One phenylalanine gives this site its character. It is an aromatic ring set among the leucines, valines and methionines that line a helical groove on the target, a chitin-binding type-3 domain-containing protein from bacteria. The binder is an 88-residue minibinder made of three helices.

Target sequence: MSITHNKGNNEMREIKAAGKSTAALLSQVFRTQIVADRATNVNAITDNMILQSASVVEYPEYEVGRAYIKGEIIRRGDLLFEVVAAHTSNAAYPVETTFAYYRLVELAHAGTLDDPIPYPETAGIVVNVKNGLYYSYKGKKYRAKANMPNCVYPPDTAGMWQWEKVV

Starting binder sequence: DEAVARARRYQRLFRRLFDQFIAEVEQLDDDDDDDDDARRRLRAIVRRERELKREFERHIDRRGLSAAERGELWFQALIAFAKFLLNI

Folding the sequences together gives this model.
């Protein structure tokens, strides 16, 4: 068998492996930096940075029965959550609603008409809605007319005076 | 200040990733019994990546950016380089 005409393919495999190994270094380092950033309360690594990095940093998928520490970022489907307190995960405490342990990682928006805050379309995610801010939902814009902590009512909920549809 | 420290952090991390990748690719060139075309391709990859890095560094230096803006650009460069590394 000719070994020589496979050398170009073998070298490309080795270059691809070097690329993956080097990118894995970023994944390890950045995840460790987030943990340190939270442990020291510096909080300089923002949600926008975490979301930008998600295409290249391998955030682990959420697992039940795993010990988590403050500052770990976990994947749940297409969403990222930050662990805000050390605990061991349990099926009785869903990632989406257990705010003592998990916080949704989401883009920072000014909450103005031109930069509205996206309201989650995924069921089961609650939002701390602030009076006077603008939200986007299913391609439309809404203004909150009251503070609604831990809100479960999307902006298009019928009969709610607390949501005002904006054209 | 903290904006300067952040810019330096991501610049150093980018350079660490860059240097590691180049070193690994250059080790492939050391080995060898043979293939001039493969060696040429490896050297071309290294040359292109070094040239792109220099162009990016000159671009940041020319723009008169604040430390916060430099930090943002270095973070974006880090992510872009990692995307390149994953899609070779």

That phenylalanine is the target's Phe30. In the starting model it meets the binder's Phe75, on helix 3, which also reaches the target's Met49 and Gln52. Around this pair, binder Leu13 and Leu17 (helix 1) and Leu78 and Leu85 (helix 3) cover a greasy surface that includes target Leu25, Leu26 and Val29. The rim is more polar: the binder's acidic loop between helices 1 and 2 lies near target Lys7, an attractive partner, but also near target Glu11, a repulsive one.

All structures and binding outcomes here are computed, not measured in a laboratory. Each variant is compared with the parent sequence, meaning the best design so far. Before reading each outcome, try to predict it from the edit and the contacts at stake.

## Leucine 28 to alanine

The edit is leucine 28 to alanine, near the end of helix 1. In the parent sequence, Leu28 rests against target Glu14 and Ile15.

In terms of predicted binding, the edit is a step backward from the parent sequence, which stays as it was. Ala28 has no steady contact with the target. The likely reason is size: alanine's short side chain gives up the greasy surface that leucine offers Ile15.

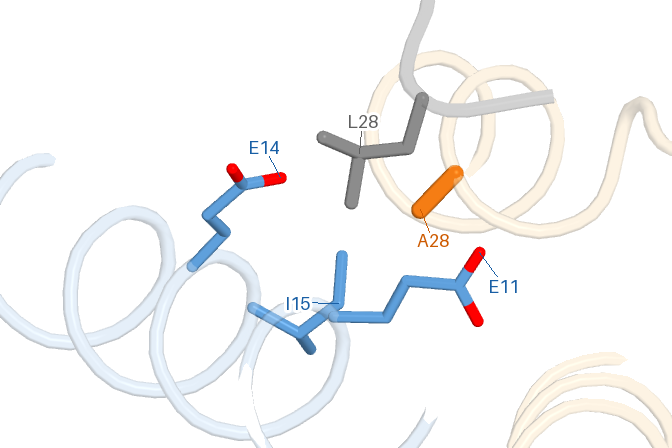
Leucine 28 to alanine, with the old side chain in gray, the new one in orange and target residues Glu11, Glu14 and Ile15 in blue. Only one of the repeated predictions is pictured each time, with dashes for its possible hydrogen bonds; the discussion ignores those that don't recur across predictions.

## Lysine 83 to arginine

The edit is lysine 83 to arginine, on helix 3. Lys83 lies against target Val56, at the edge of the site.

According to the prediction, this variant binds the target better than the parent sequence, so Arg83 is carried forward. Arg83 now hydrogen-bonds to target Ser55. Arginine keeps the positive charge while offering more hydrogen-bonding groups, which probably suits this polar edge.

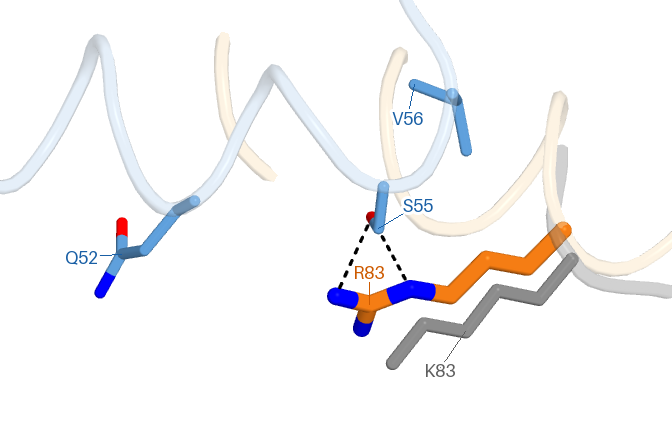
Lysine 83 to arginine, shown with target residues Gln52, Ser55 and Val56.

## Leucine 13 to tyrosine, alanine 38 to isoleucine, alanine 82 to leucine

Three edits arrive together: leucine 13 to tyrosine (helix 1), alanine 38 to isoleucine (helix 2) and alanine 82 to leucine (helix 3). Leu13 touches target Val29, Ala38 touches Met12, and Ala82 sits against Leu26 and Val56.

The triple variant's predicted affinity for the target decreases by a large margin, and the parent sequence stands. The model cannot place this variant reliably, so there are no new contacts to interpret. All three edits add bulk at positions already touching the target, and crowding is a plausible cause, but the edits cannot be separated.

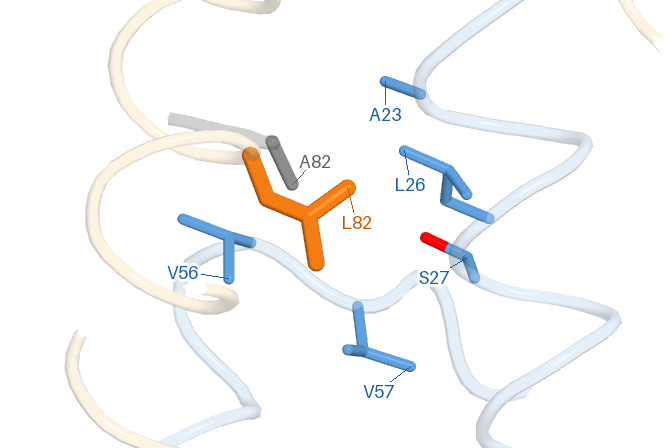
Alanine 82 to leucine, shown with target residues Ala23, Leu26, Ser27, Val56 and Val57.

## Leucine 42 to serine

The edit is leucine 42 to serine, on helix 2. Leu42 makes greasy contact with target Met12 and Ile15.

Provided serine 42 is present, the binder's hold on the target is predicted to stay about the same. The parent sequence is kept, with Leu42. Ser42 gives up both greasy contacts but hydrogen-bonds to target Glu11. The polar gain may roughly offset the lost greasy contact.

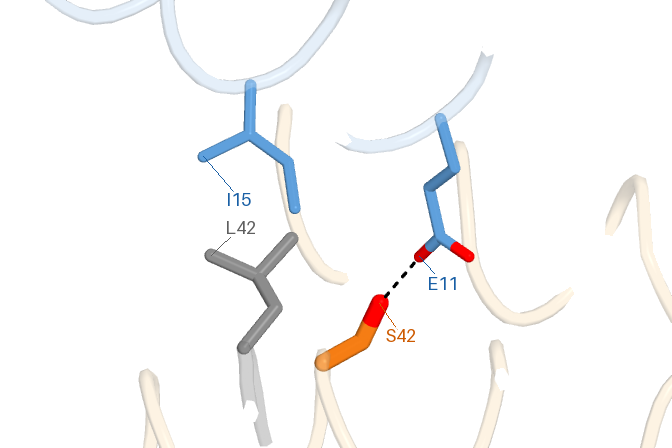
Leucine 42 to serine, with the old binder laid onto the new pose and target residues Glu11 and Ile15 drawn.

## Leucine 28 to valine, isoleucine 79 to aspartate, arginine 83 to threonine

The edits are leucine 28 to valine, isoleucine 79 to aspartate and arginine 83 to threonine. Leu28 meets target Glu14 and Ile15; Ile79, on helix 3, fills in against Gln52, Ser53 and Val56; Arg83 holds its hydrogen bond to Ser55.

Predicted summary for this trio: a setback, and a large one. The parent sequence does not change. Val28 touches Glu11 and Glu14 but no longer Ile15. Asp79 and Thr83 make only loose contact with their surroundings, and the Ser55 hydrogen bond is gone. A charged aspartate beside Val56 and Phe30 is a likely contributor, though the trio does not isolate it.

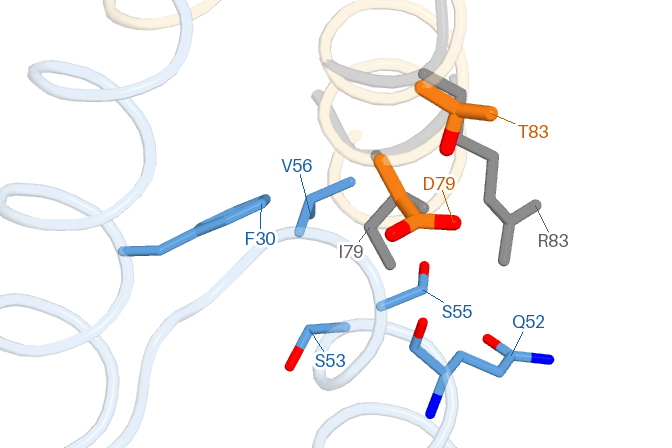
Isoleucine 79 to aspartate and arginine 83 to threonine, shown with target residues Phe30, Gln52, Ser53, Ser55 and Val56.

## Phenylalanine 75 to methionine

The edit is phenylalanine 75 to methionine, made alone. Phe75 now contacts target Phe30, Ile34, Met49 and Ser53.

Against the parent sequence, the edit likely loses on binding, and the predicted drop is large. Phe75 therefore stays. No dependable pose emerges for the variant, so its contacts cannot be read. Methionine is greasy too, but it lacks the aromatic ring that phenylalanine presents to Phe30, and that may be the cost.

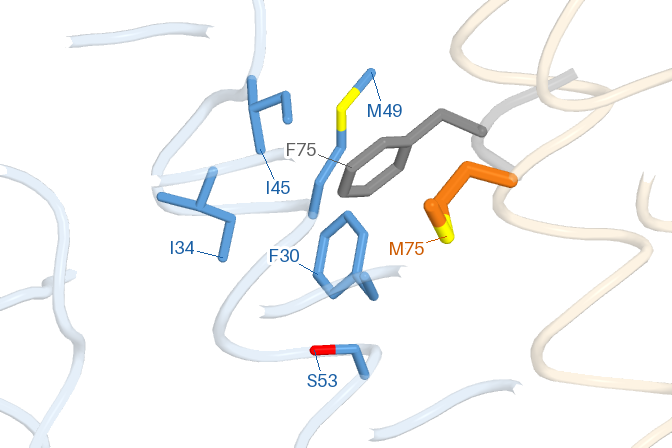
Phenylalanine 75 to methionine, shown with target residues Phe30, Ile34, Ile45, Met49 and Ser53.

## Phenylalanine 81 to leucine

The edit is phenylalanine 81 to leucine, on helix 3. Phe81 is only marginally in contact with the target, near Leu26.

In terms of predicted binding, the edit is a long step backward from the parent sequence, which is retained. Leu81 has no steady target contact. Elsewhere, Phe75 loses its contact with Ser53 and Gln76 loses its hydrogen bond to Gln52, while Arg9 and Tyr10 gain contacts. Such modest changes do not explain so large a drop.

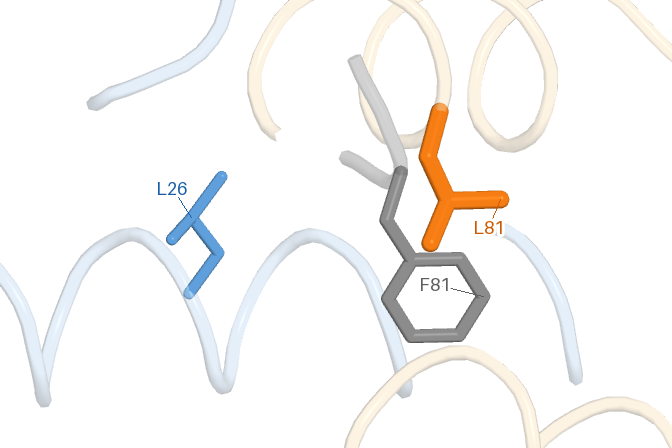
Phenylalanine 81 to leucine, shown with target residue Leu26.

## Arginine 6 to serine, tyrosine 10 to alanine, glutamine 76 to arginine

The edits are arginine 6 to serine and tyrosine 10 to alanine, both on helix 1, and glutamine 76 to arginine on helix 3. Arg6 lies along target Asp37 and Ala44. Tyr10 covers Gln33 and hydrogen-bonds to Asp37. Gln76 hydrogen-bonds to Gln52.

According to the prediction, this variant binds the target far worse than the parent sequence, which remains in place. The new side chains have no trustworthy placement. Two of the edits shorten side chains that reach Asp37, so losing that polar anchor is a reasonable suspect, but the share of each edit is unknown.

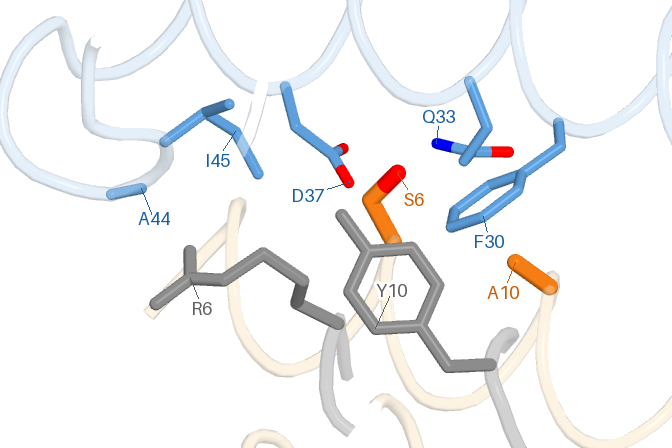
Tyrosine 10 to alanine and arginine 6 to serine, with the variant laid onto the earlier design's pose and target residues Phe30, Gln33, Asp37, Ala44 and Ile45 drawn.

## Leucine 78 to isoleucine

The edit is leucine 78 to isoleucine, on helix 3. Leu78 touches target Leu26 and Phe30.

The variant's predicted affinity for the target increases, and Ile78 joins Arg83 in the parent sequence. Ile78 touches the same two residues, Leu26 and Phe30. The two side chains match in size and greasiness and differ only in shape, so the contacts themselves do not explain the gain.

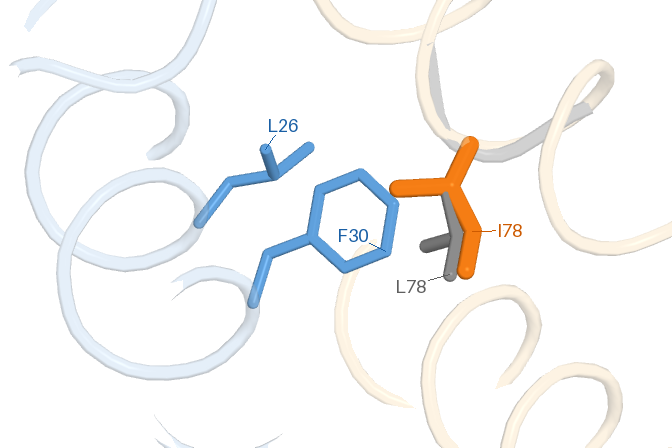
Leucine 78 to isoleucine, shown with target residues Leu26 and Phe30.

## Leucine 13 to glycine, glutamate 24 to methionine, aspartate 36 to proline

The edits are leucine 13 to glycine, glutamate 24 to methionine (helix 1) and aspartate 36 to proline (helix 2). Leu13 contacts target Val29 and Phe30, Glu24 rests on Ala18, and Asp36 has no steady target contact.

Provided these three edits are present, the binder's hold on the target is predicted to loosen greatly. The parent sequence stands. Gly13 touches nothing steadily, Met24 still meets Ala18, and Pro36 remains out of contact. The clearest loss is at position 13, where glycine has no side chain to cover Val29 and Phe30, but the other edits may contribute.

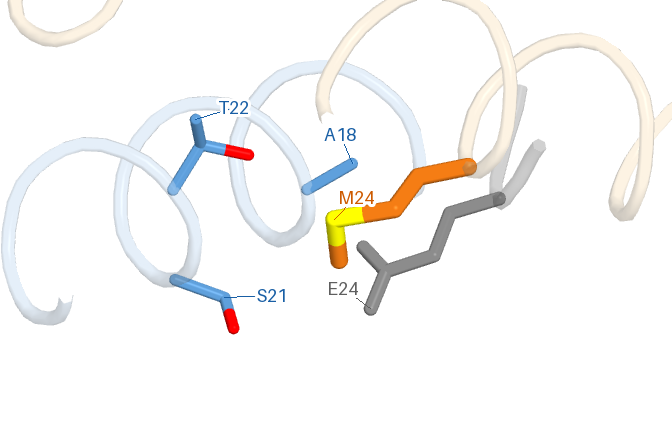
Glutamate 24 to methionine, shown with target residues Ala18, Ser21 and Thr22.

## Leucine 28 to lysine, arginine 83 to lysine, isoleucine 88 to valine

The edits are leucine 28 to lysine, arginine 83 back to lysine, and isoleucine 88 to valine at the binder's end. Leu28 meets target Glu14 and Ile15, Arg83 hydrogen-bonds to Ser55, and Ile88 touches Ile15 and Lys16.

Predicted summary for this trio: a major setback, leaving the parent sequence as it was. Lys28 keeps Glu14 but loses Ile15, Lys83 returns to Val56 without the Ser55 hydrogen bond, and Val88 keeps both of its contacts. The losses at 28 and 83 are the likelier sources, though nothing here separates them.

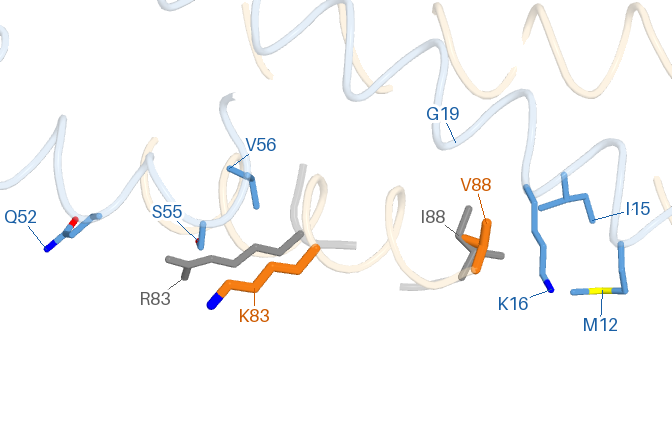
Isoleucine 88 to valine and arginine 83 to lysine, shown with target residues Met12, Ile15, Lys16, Gly19, Gln52, Ser55 and Val56.

## Leucine 28 to valine, aspartate 31 to arginine, phenylalanine 75 to methionine

The edits are leucine 28 to valine, aspartate 31 to arginine at the end of helix 1, and phenylalanine 75 to methionine. Leu28 meets target Glu14 and Ile15, Asp31 has no steady contact, and Phe75 spans Phe30, Ile34, Met49 and Ser53.

Against the parent sequence, the combination likely loses on binding, by a wide margin. Nothing is carried forward. Arg31 forms a salt bridge with Glu14, and Val28 touches Glu11 and Glu14, but Met75 keeps only Phe30. Since methionine 75 was also predicted to be costly alone, it probably matters here, and the new salt bridge does not make up the deficit.

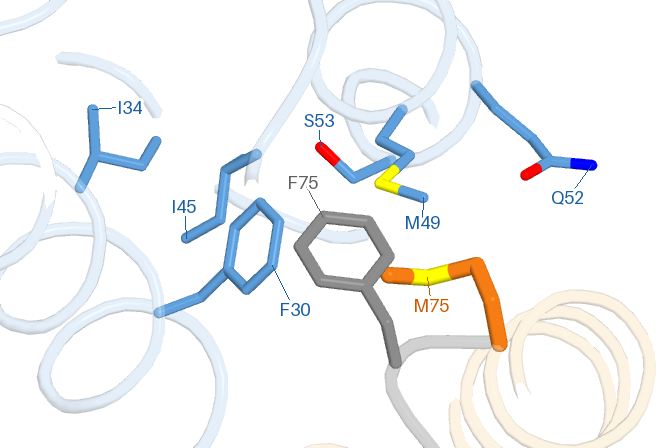
Phenylalanine 75 to methionine, shown with target residues Phe30, Ile34, Ile45, Met49, Gln52 and Ser53.

## Aspartate 32 to glutamate, phenylalanine 75 to leucine, isoleucine 79 to valine

The edits are aspartate 32 to glutamate in the acidic loop, phenylalanine 75 to leucine, and isoleucine 79 to valine. Asp32 grazes target Lys7, Phe75 covers Phe30, Ile34, Met49 and Ser53, and Ile79 fills in against Phe30, Gln52, Ser53 and Val56.

In terms of predicted binding, this set falls far behind the parent sequence, which is unchanged. The variant's pose is too uncertain to supply new contacts. Leucine, like methionine, lacks an aromatic ring, so position 75 is again a suspect, but not an isolated one.

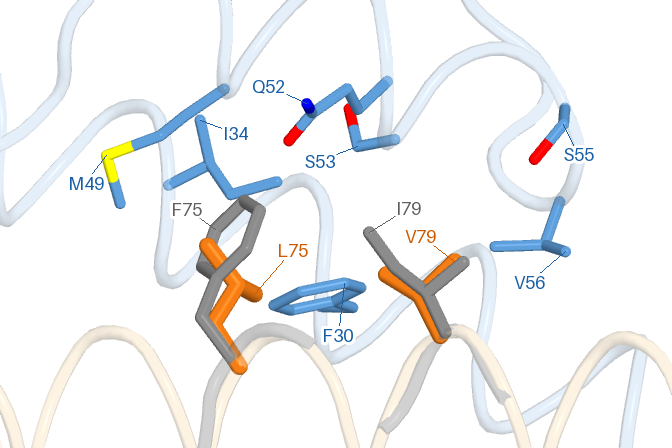
Phenylalanine 75 to leucine and isoleucine 79 to valine, with the variant laid onto the earlier design's pose and target residues Phe30, Ile34, Met49, Gln52, Ser53, Ser55 and Val56 drawn.

## Glutamine 20 to arginine, leucine 28 to arginine, leucine 85 to methionine

The edits are glutamine 20 to arginine, leucine 28 to arginine and leucine 85 to methionine. Gln20, on helix 1, sits loosely near target Thr22 and Leu25; Leu28 meets Glu14 and Ile15; Leu85, on helix 3, contacts Gly19, Thr22 and Ala23.

According to the prediction, this variant binds the target much worse than the parent sequence, which holds its place. Arg20 gains a hydrogen bond to Ser21 and contact with Leu25. Arg28 keeps Glu14 but loses Ile15, and Met85 loses Ala23. The lost greasy contacts may outweigh the polar gain, though the contacts alone do not settle it.

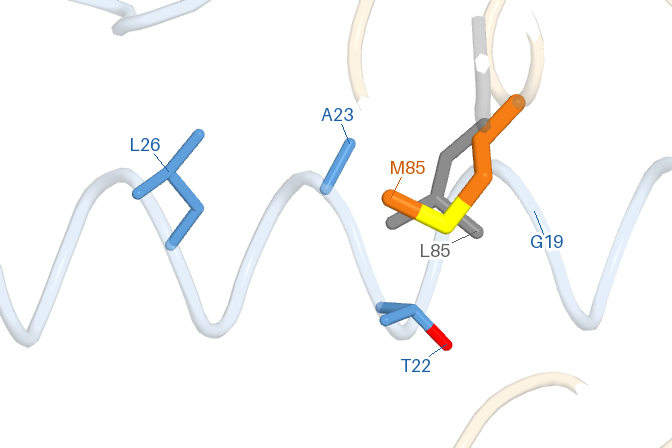
Leucine 85 to methionine, shown with target residues Gly19, Thr22, Ala23 and Leu26.

## Leucine 17 to phenylalanine, glutamate 55 to arginine, isoleucine 88 to valine

The edits are leucine 17 to phenylalanine (helix 1), glutamate 55 to arginine (helix 2) and isoleucine 88 to valine. Leu17 touches target Thr22, Leu25 and Leu26; Glu55 has no steady target contact; Ile88 touches Ile15 and Lys16.

The triple variant's predicted affinity for the target increases, and all three edits enter the parent sequence. Phe17 keeps its old contacts and adds Val29. Arg55 stays out of contact, and Val88 keeps only Ile15. The larger greasy ring at 17 is the most visible gain, but the credit cannot be assigned to it alone.

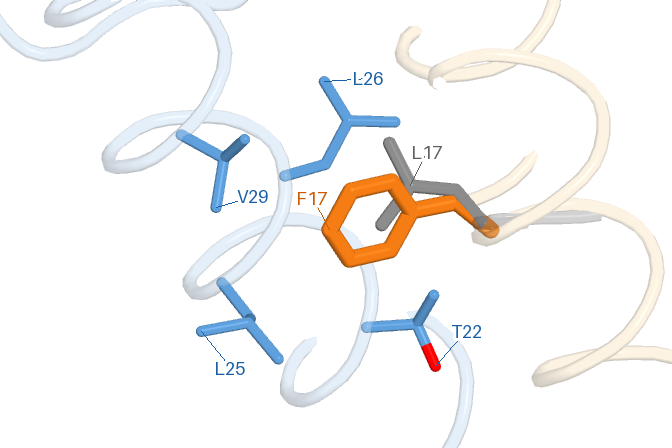
Leucine 17 to phenylalanine, shown with target residues Thr22, Leu25, Leu26 and Val29.

## Leucine 13 to methionine, phenylalanine 17 to tryptophan, alanine 38 to histidine

The edits are leucine 13 to methionine, phenylalanine 17 to tryptophan and alanine 38 to histidine. Leu13 contacts target Val29 and Phe30, Phe17 covers Thr22, Leu25, Leu26 and Val29, and Ala38 lies at the margin near Glu11.

Provided these edits are present, the binder's hold on the target is predicted to loosen severely, so the parent sequence is kept. The modelled position of the variant is not reliable enough to read. Tryptophan may be too large for the space phenylalanine fills, but the other two edits could also be responsible.

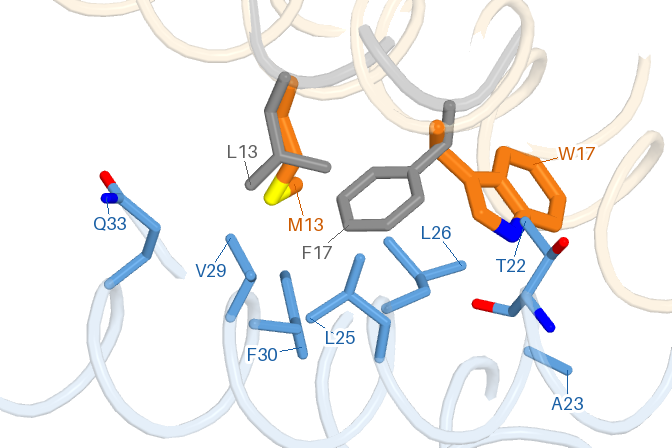
Phenylalanine 17 to tryptophan and leucine 13 to methionine, shown with target residues Thr22, Ala23, Leu25, Leu26, Val29, Phe30 and Gln33.

## The best design

The best predicted design carries phenylalanine 17, arginine 55, isoleucine 78, arginine 83 and valine 88. It is predicted to bind far better than the starting sequence.

Final binder sequence: DEAVARARRYQRLFRRFFDQFIAEVEQLDDDDDDDDDARRRLRAIVRRERELKRRFERHIDRRGLSAAERGELWFQAIIAFARFLLNV

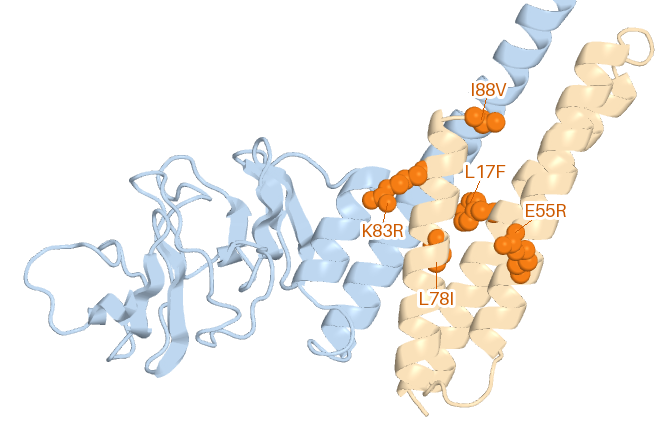
The whole final complex, with the target in pale blue, the binder in pale orange and the side chains that differ from the start as orange spheres.

## What this target wants from a binder

The predictions favor a greasy core with well-fitted shapes. Phe75 is its clearest anchor, set against target Phe30, Ile34, Ile45, Met49 and Ser53: methionine there is costly alone, and both methionine and leucine appear in losing combinations. Position 78 favors isoleucine over leucine. Phenylalanine at 17 covers Leu25, Leu26 and Val29 and belongs to a winning set, but its own share is unproven. Leu13 and Ile79 are best kept, since every replacement tried fell in a losing group.

Position 28 favors leucine against Ile15. Alanine loses alone, while valine, lysine and arginine lose only in company. Phe81 is also worth keeping, even though its target contacts do not show why.

At the rim, the predictions favor polar partners. Arg83 reaches Ser55 and outperforms lysine. Arg6, Arg9 and Tyr10 gather around Asp37, and Gln76 pairs with Gln52. The acidic loop can pair with Lys7 but also lies near Glu11, so added negative charge there is a mixed prospect. Position 42 appears tolerant, with leucine and serine predicted to be about equal.

What to avoid, then, is trimming the greasy anchors, putting charge into the core, or assuming that a new polar contact will repay a lost greasy one. Bulk added where the fit is already close also deserves caution. These last lessons rest partly on combined edits, so single changes would be the best way to test them.